# Editing a minibinder against a Paracoccus DUF2218 protein

The target is a DUF2218 domain-containing protein from Paracoccus. Its site is a mostly helical surface, rich in basic and aromatic side chains, which an 84-residue minibinder meets with its second and fourth helices.

Target sequence: MQEQSLRTGRFETPNAAKYVTQLCKHFGHKVPASIEGNRGQVTFAIGAAVMVADDAALTVTLSGSDAEALAQMQQTIDDHLQRFAFREDFSGMTWGAAT

Starting binder: PEEIAEKLLEALENNEGYEKFLYEQLEEAEENPSEEALEIAEKLLKVIKKYVKKLSKSSPDSDMYDFLRDMVDEFEEIIEELKQ

Co-folded model of the target and the binder:
Amino acid sequence: MQEQSLRTGRFETPNAAKYVTQLCKHFGHKVPASIEGNRGQVTFAIGAAVMVADDAALTVTLSGSDAEALAQMQQTIDDHLQRFAFREDFSGMTWGAAT
Amino acid sequence: PEEIAEKLLEALENNEGYEKFLYEQLEEAEENPSEEALEIAEKLLKVIKKYVKKLSKSSPDSDMYDFLRDMVDEFEEIIEELKQ
């Protein structure tokens, strides 16, 4: 395994920029987080998330040391989007293996 | 508006039901914007902020504190939208 593994999730929504803000504000209470324009970054103890919004989708790229770290961060992102996307029928991001 | 704020206070004191209650209030304000919705949102935000301040000292690691900090952000945003 390389030093870091990547995984990318996508959620098609017109509200992606709002979710980047919500995710960064929420996690920023506990861990380093920043937002610039439509891009956000959160540094977890077990890895990192980079979040990018455009007018069609939210894209989250996770980096972590192994599959367990990636799975934990995936669940964390999905759980919080479930709360924030209360107006939509959110059922989890479409996570795939990213290169 | 005072009745809704009292319901929130009761749910917070009982440590039960406040999450569902607050999400329902956000949804109602988005679906039925009005001066009354704005007044309600502002009163709820005041209660939320009071509890956040209290919990920041007594229970900063609690689930309630974590959730209510998010709700400050949500209610500030909906209030701004309602003022438009």

The target's helices contribute Lys18, Gln22, Lys25, His26, His29, Lys30, Arg83 and Phe84, and a loop adds Phe86 and Arg87. At the start, binder helix 2 lies against that loop, while helix 4 makes mainly polar contacts with the helical part.

All structures and binding effects described here are computed, not measured in a laboratory. Each mutant is made from, and compared with, the running best, initially the starting binder.

## 1. p.Tyr23Arg/p.Glu30Pro

The pair p.Tyr23Arg/p.Glu30Pro is predicted to impair binding. Both original residues rest against target Phe86, and Glu30 also forms a salt bridge with target Arg87. The mutant cannot be placed reliably on the target. Plausibly, proline disturbs helix 2 while arginine brings positive charge to an already basic site.

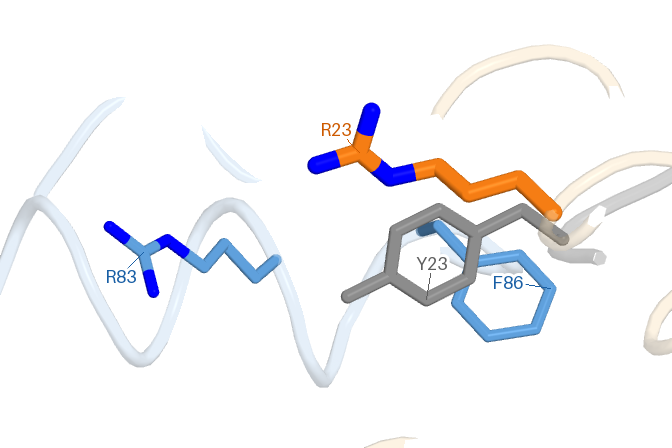
The p.Tyr23Arg edit beside target Arg83 and Phe86, with the old side chain gray, the new one orange and target residues blue. Each close-up shows one of several predicted models, with close polar atoms joined by dashes; the text follows the consensus of the predictions, so the two can differ.

## 2. p.Tyr23Trp/p.Arg69His/p.Asp70Met/p.Glu77Trp

The combination p.Tyr23Trp/p.Arg69His/p.Asp70Met/p.Glu77Trp is computed to be unfavorable. In the starting binder, Arg69 hydrogen-bonds to target His29, and Asp70 engages target His26 and Arg83. No dependable binding mode emerges for the mutant. Methionine cannot keep the aspartate's salt bridge, and two tryptophans may be hard to fit, but these effects cannot be separated.

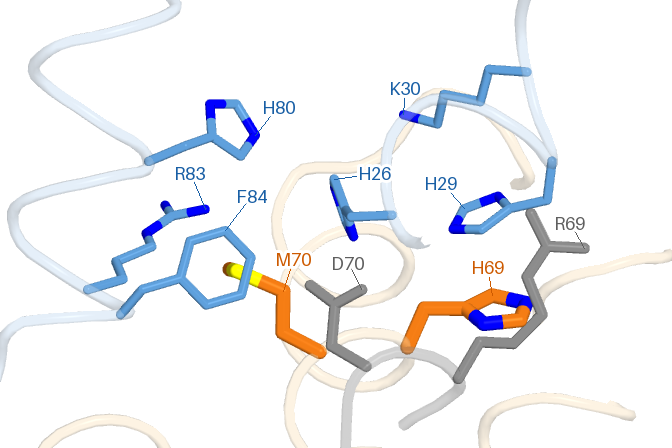
The p.Asp70Met and p.Arg69His edits near target His26, His29, Arg83 and Phe84.

## 3. p.Tyr23Gln

The single edit p.Tyr23Gln is predicted to improve binding, and this mutant becomes the running best. Glutamine leans on target Phe86, as tyrosine does. The gains appear on binder helix 4, where Asp70 now contacts target Phe84 and Glu74 forms salt bridges with target Lys18 and Arg87. A slimmer side chain at position 23 may let the binder settle more closely.

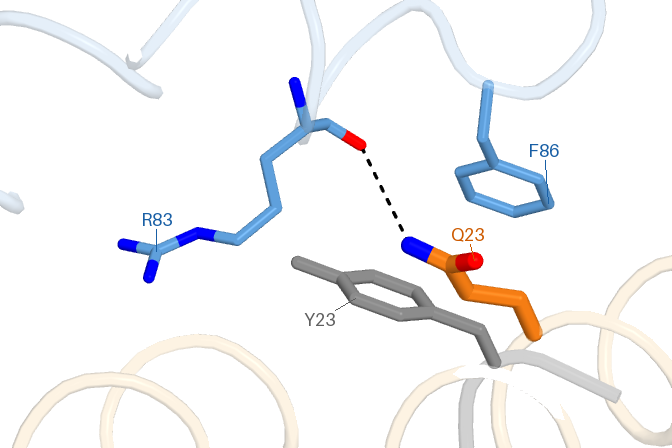
The p.Tyr23Gln edit with target Arg83 and Phe86.

## 4. p.Glu19Leu/p.Asn32Glu

Together, p.Glu19Leu/p.Asn32Glu are expected to enhance affinity, and both are carried forward. Binder residue 19 lies against target Arg83 before and after, while binder loop residue 32 makes no lasting target contact in either form. Leucine may suit the hydrocarbon stretch of the arginine, or the new glutamate may help indirectly; the contacts do not decide the matter.

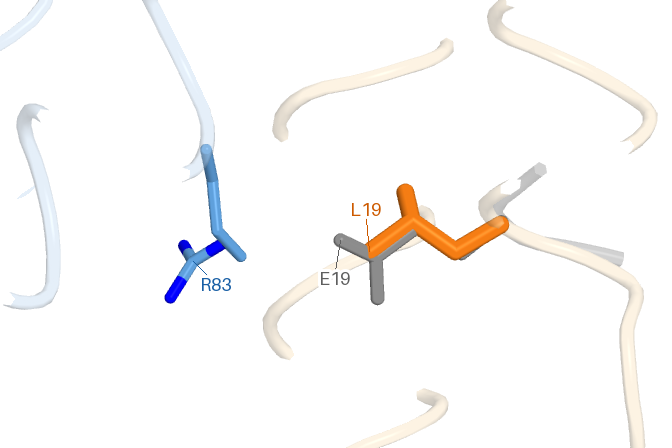
The p.Glu19Leu edit next to target Arg83.

## 5. p.Leu19Asp/p.Gln23Asn/p.Glu27Gln/p.Glu74Asn

The mutant p.Leu19Asp/p.Gln23Asn/p.Glu27Gln/p.Glu74Asn is inferior by the score and is set aside. The binder shifts: its residues 19 and 23 lose their hold on target Arg83 and Phe86, and its residue 27 only grazes Phe86. Binder position 74 gives up target Lys18, Gln22 and Arg87 for Phe86 and the backbone of Arg83. New salt bridges from binder Glu77 to target Lys18 and binder Glu81 to target Arg87 apparently do not compensate.

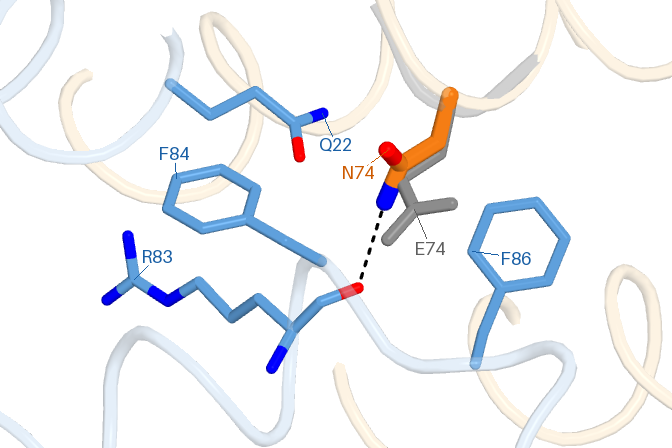
The p.Glu74Asn edit among target Gln22, Arg83, Phe84 and Phe86, with the old binder laid onto the new pose.

## 6. p.Glu74Asp

On its own, p.Glu74Asp is predicted to destabilize the complex severely. Binder Glu74 forms salt bridges with target Lys18 and Arg87 and a hydrogen bond with target Gln22. Aspartate merely brushes Gln22, although binder Asp66 gains a contact with target His26. Since the charge is unchanged and the side chain is one methylene shorter, reach is the likely problem.

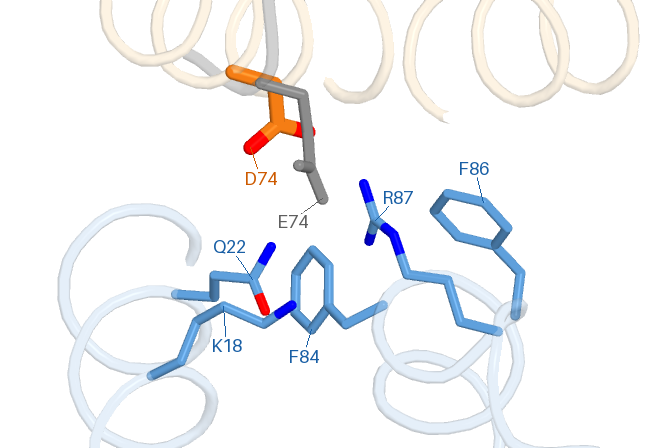
The p.Glu74Asp edit with target Lys18, Gln22 and Arg87.

## 7. p.Glu27Ile/p.Asp66Glu/p.Phe67Tyr/p.Asp70Gln

The set p.Glu27Ile/p.Asp66Glu/p.Phe67Tyr/p.Asp70Gln is expected to reduce affinity greatly. In the running best, binder Glu27 touches target Phe86, while binder Asp66, Phe67 and Asp70 converge on target Arg83, both aspartates through salt bridges. The mutant's placement is uncertain. Neutralizing position 70 and enlarging its neighbors could disrupt this cluster, though no single edit can be blamed.

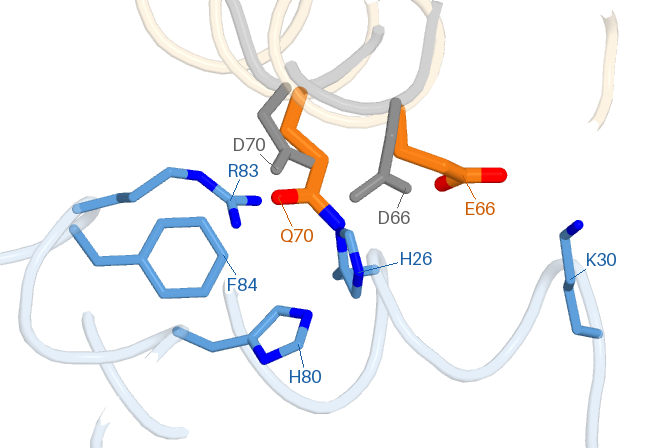
The p.Asp70Gln and p.Asp66Glu edits near target His26, Lys30 and Arg83, with the mutant overlaid on the earlier pose.

## 8. p.Gln23Ala/p.Leu26Ile

The double edit p.Gln23Ala/p.Leu26Ile is computed to be strongly unfavorable. Binder Gln23 and Leu26 both sit against target Phe86, and the mutant yields no trustworthy arrangement. Alanine removes most of one side chain and isoleucine moves the branch point of the other, so either could spoil the fit around the ring.

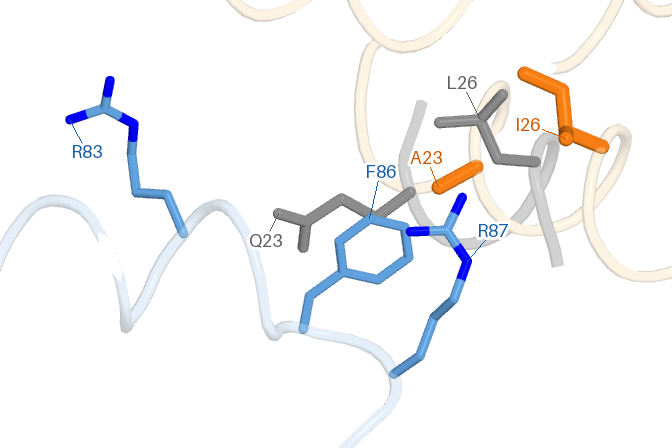
The p.Gln23Ala and p.Leu26Ile edits beside target Arg83, Phe86 and Arg87, superimposed on the earlier pose.

## 9. p.Glu27Asp/p.Phe67Thr/p.Asp70Tyr/p.Glu77Val

With p.Glu27Asp/p.Phe67Thr/p.Asp70Tyr/p.Glu77Val, binding is predicted to be greatly impaired. Beforehand, binder Glu27 meets target Phe86, binder Phe67 and Asp70 hold target Arg83, and binder Glu77 just reaches target Lys18. The new contacts cannot be read with confidence. One possible cause is that a bulky, neutral tyrosine replaces the small acid fitted among target His26, Arg83 and Phe84.

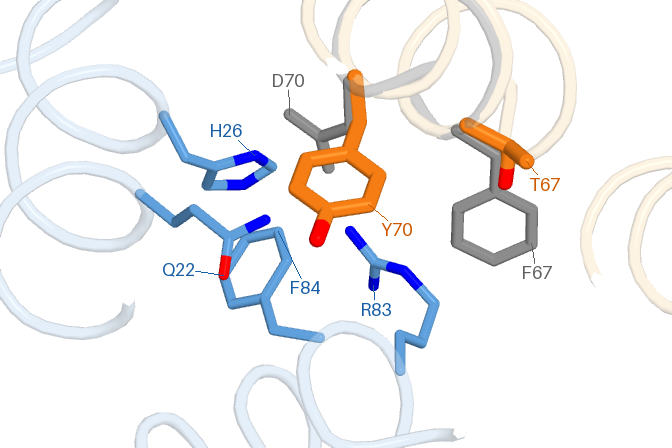
The p.Asp70Tyr and p.Phe67Thr edits with target Gln22, His26, Arg83 and Phe84, shown in the earlier design's pose.

## 10. p.Gln23Ala/p.Asp66Lys/p.Asp73Gly/p.Glu77Arg

By the score, p.Gln23Ala/p.Asp66Lys/p.Asp73Gly/p.Glu77Arg is far inferior. The edits remove the acids that link binder positions 66 and 73 to target Arg83 and Lys25, and trim a side chain touching target Phe86. No convincing complex results. Charge reversals facing a basic surface probably cause repulsion, and glycine may also loosen helix 4.

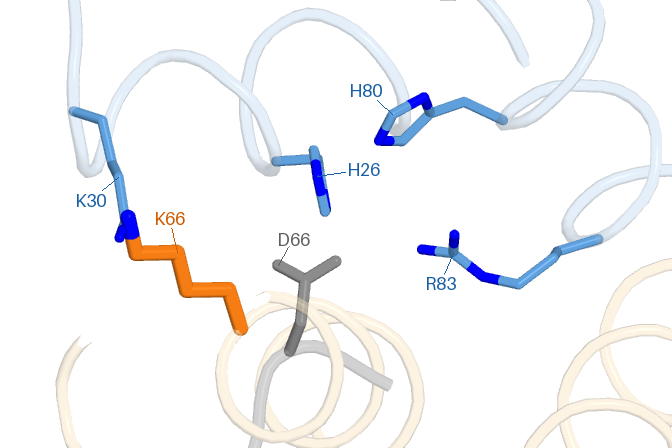
The p.Asp66Lys edit near target His26, Lys30 and Arg83, overlaid on the earlier pose.

## 11. p.Glu30Lys/p.Asp66Glu/p.Arg69Ala/p.Glu74Pro

The edits p.Glu30Lys/p.Asp66Glu/p.Arg69Ala/p.Glu74Pro are predicted to destabilize the complex by a wide margin. Target Arg87 loses its acidic partners, binder Glu30 and Glu74, and alanine cannot reproduce the hydrogen bond from binder Arg69 to target His29. The acid facing target Arg83 also lengthens, and proline may kink helix 4. With the mutant's orientation unresolved, any of these could contribute.

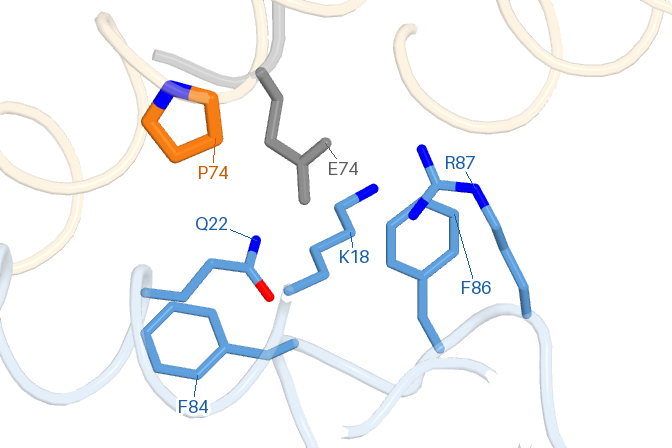
The p.Glu74Pro edit with target Lys18, Gln22 and Arg87, superimposed on the earlier pose.

## 12. p.Asp66Thr

The lone edit p.Asp66Thr is expected to reduce affinity sharply. Binder Asp66 pairs with target Arg83 in the running best, and with threonine the binder no longer docks reliably. The lost charge is a likely cause, although threonine's branched shape is also a poor match for a helix.

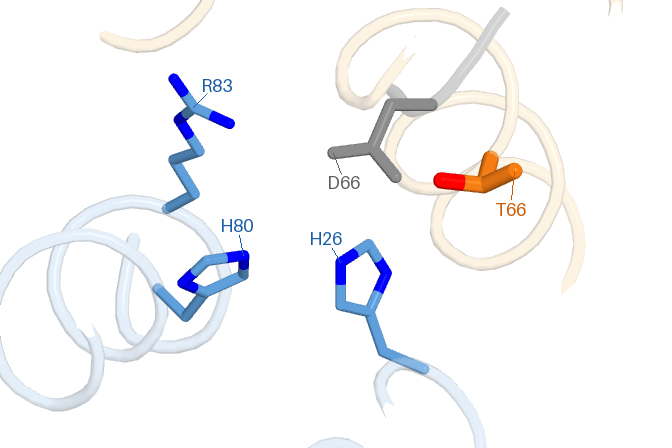
The p.Asp66Thr edit beside target His26, His80 and Arg83.

## 13. p.Lys20Glu

The edit p.Lys20Glu is computed to be roughly neutral and is not kept. Neither lysine nor glutamate at this helix 2 position contacts the target consistently. This suggests that extra negative charge is not enough in itself, even against a basic site.

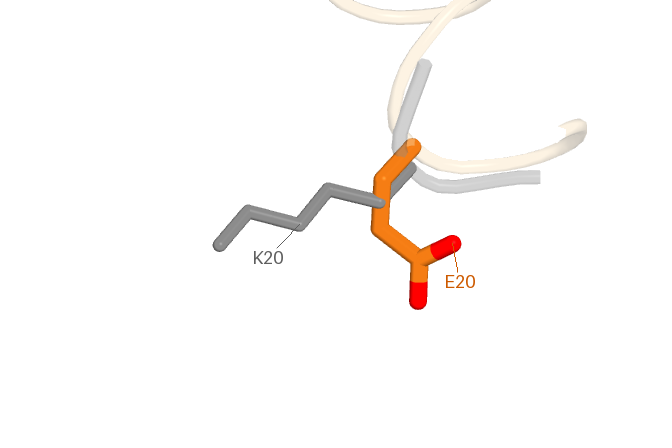
The p.Lys20Glu edit, with no target residue close enough to be drawn.

## 14. p.Glu27Leu/p.Glu76Lys

The pair p.Glu27Leu/p.Glu76Lys is predicted to stabilize the complex and joins the running best. Binder residue 27 stays against target Phe86, where leucine plausibly offers the ring a better nonpolar surface. Binder residue 76 has no persistent target contact either way, but may contribute indirectly. Elsewhere, binder Asp66 gains contact with target His26, and binder Glu77 forms a salt bridge with target Lys18.

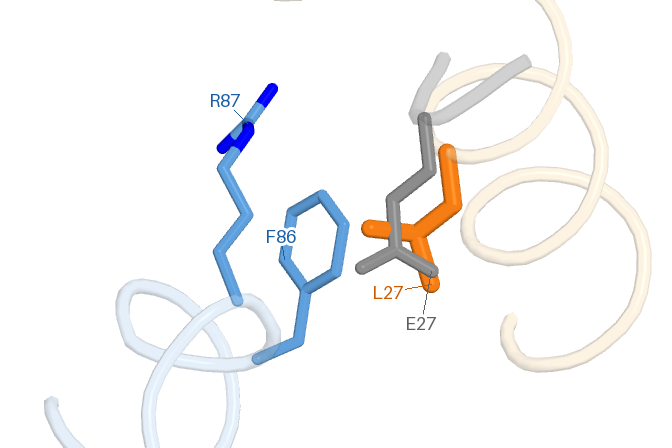
The p.Glu27Leu edit with target Phe86 and Arg87.

## 15. p.Glu24Gln/p.Leu26Ile/p.Ala29Ile/p.Tyr51Glu

The mutant p.Glu24Gln/p.Leu26Ile/p.Ala29Ile/p.Tyr51Glu is superior by the score and becomes the running best. Of the edited positions, only 26 steadily meets the target, at Phe86 both before and after. Binder Asp73 now also nestles against target Lys25. The contacts explain little of the gain, which may come from packing within the binder. Isoleucine's acceptance here points toward p.Gln23Ala as the problem in mutant 8, though the backgrounds differ.

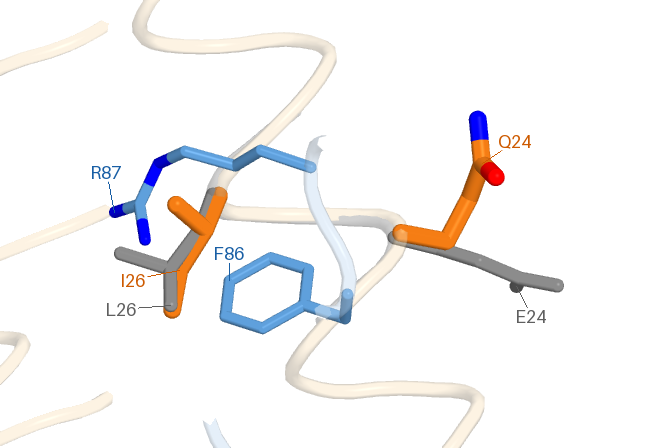
The p.Leu26Ile and p.Glu24Gln edits near target Phe86 and Arg87.

## 16. p.Leu19Lys/p.Gln23Leu/p.Asp66Pro/p.Arg69Lys

The combination p.Leu19Lys/p.Gln23Leu/p.Asp66Pro/p.Arg69Lys is predicted to impair binding severely. In the running best, binder Leu19 rests on target Arg83, and binder Gln23 hydrogen-bonds to that arginine's backbone. Binder Asp66 now pairs with target Lys30, and binder Arg69 holds target His29. The mutant has no well-defined position on the target. Leucine and proline cannot make the polar side-chain contacts they replace, and lysine at 19 may repel Arg83, so several causes are plausible.

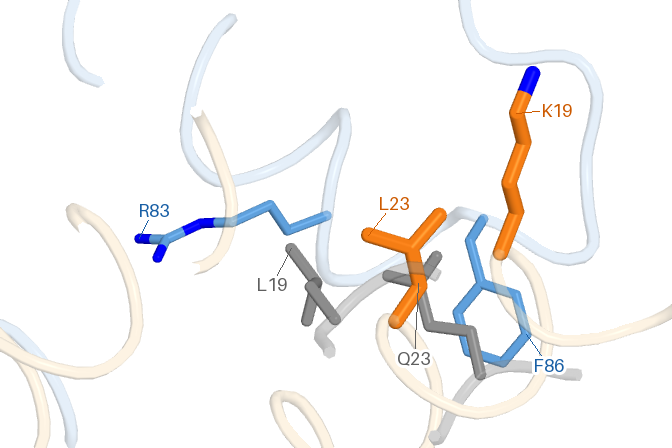
The p.Gln23Leu and p.Leu19Lys edits beside target Arg83 and Phe86.

## The overall best

Mutant 15 is the overall best, and is predicted to bind far better than the starting design, with a confidently modelled interface. It carries p.Glu19Leu/p.Gln23Gln's original edit aside, the full set being p.Glu19Leu/p.Tyr23Gln/p.Glu24Gln/p.Leu26Ile/p.Glu27Leu/p.Ala29Ile/p.Asn32Glu/p.Tyr51Glu/p.Glu76Lys.

Final binder: PEEIAEKLLEALENNEGYLKFLQQQILEIEEEPSEEALEIAEKLLKVIKKEVKKLSKSSPDSDMYDFLRDMVDEFKEIIEELKQ

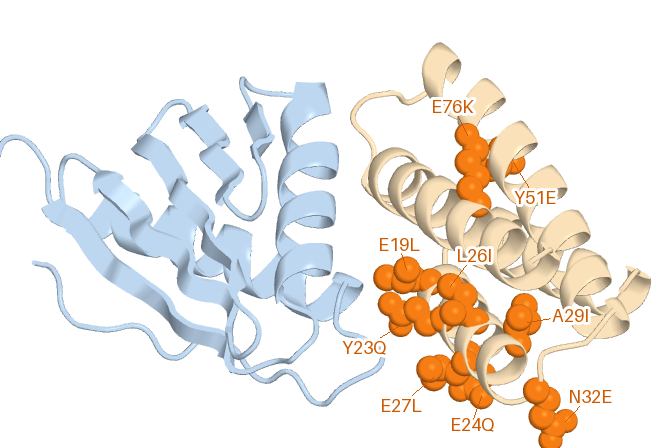
The whole final complex, with the target pale blue, the binder pale orange and side chains that differ from the start as orange spheres.

## What this target wants from a binder

On binder helix 2, the predictions favor medium-sized side chains around target Arg83, Phe86 and Arg87. Glutamine at 23 is the only gain isolated by a single edit; in the final model it both touches Phe86 and hydrogen-bonds to the Arg83 backbone. Binder Leu19, Ile26 and Leu27 supply nonpolar contact, though each arrives with other edits, and binder Glu30 pairs with Arg87.

On helix 4, they favor precisely placed acids. The clearest cases are Asp66, within reach of target Lys30 or Arg83, and Glu74, long enough to join target Lys18, Gln22 and Arg87. Binder Asp70 engages target His26, Arg83 and Phe84, binder Asp73 meets target Lys25, and binder Arg69 hydrogen-bonds to target His29, but these three are tested only in groups.

The predictions argue against shortening the acid at 74 or giving up the one at 66. Less directly, they disfavor prolines in the contacting helices, new positive charges facing the site, bulky neutral residues at 70, and very small or very large side chains at 23.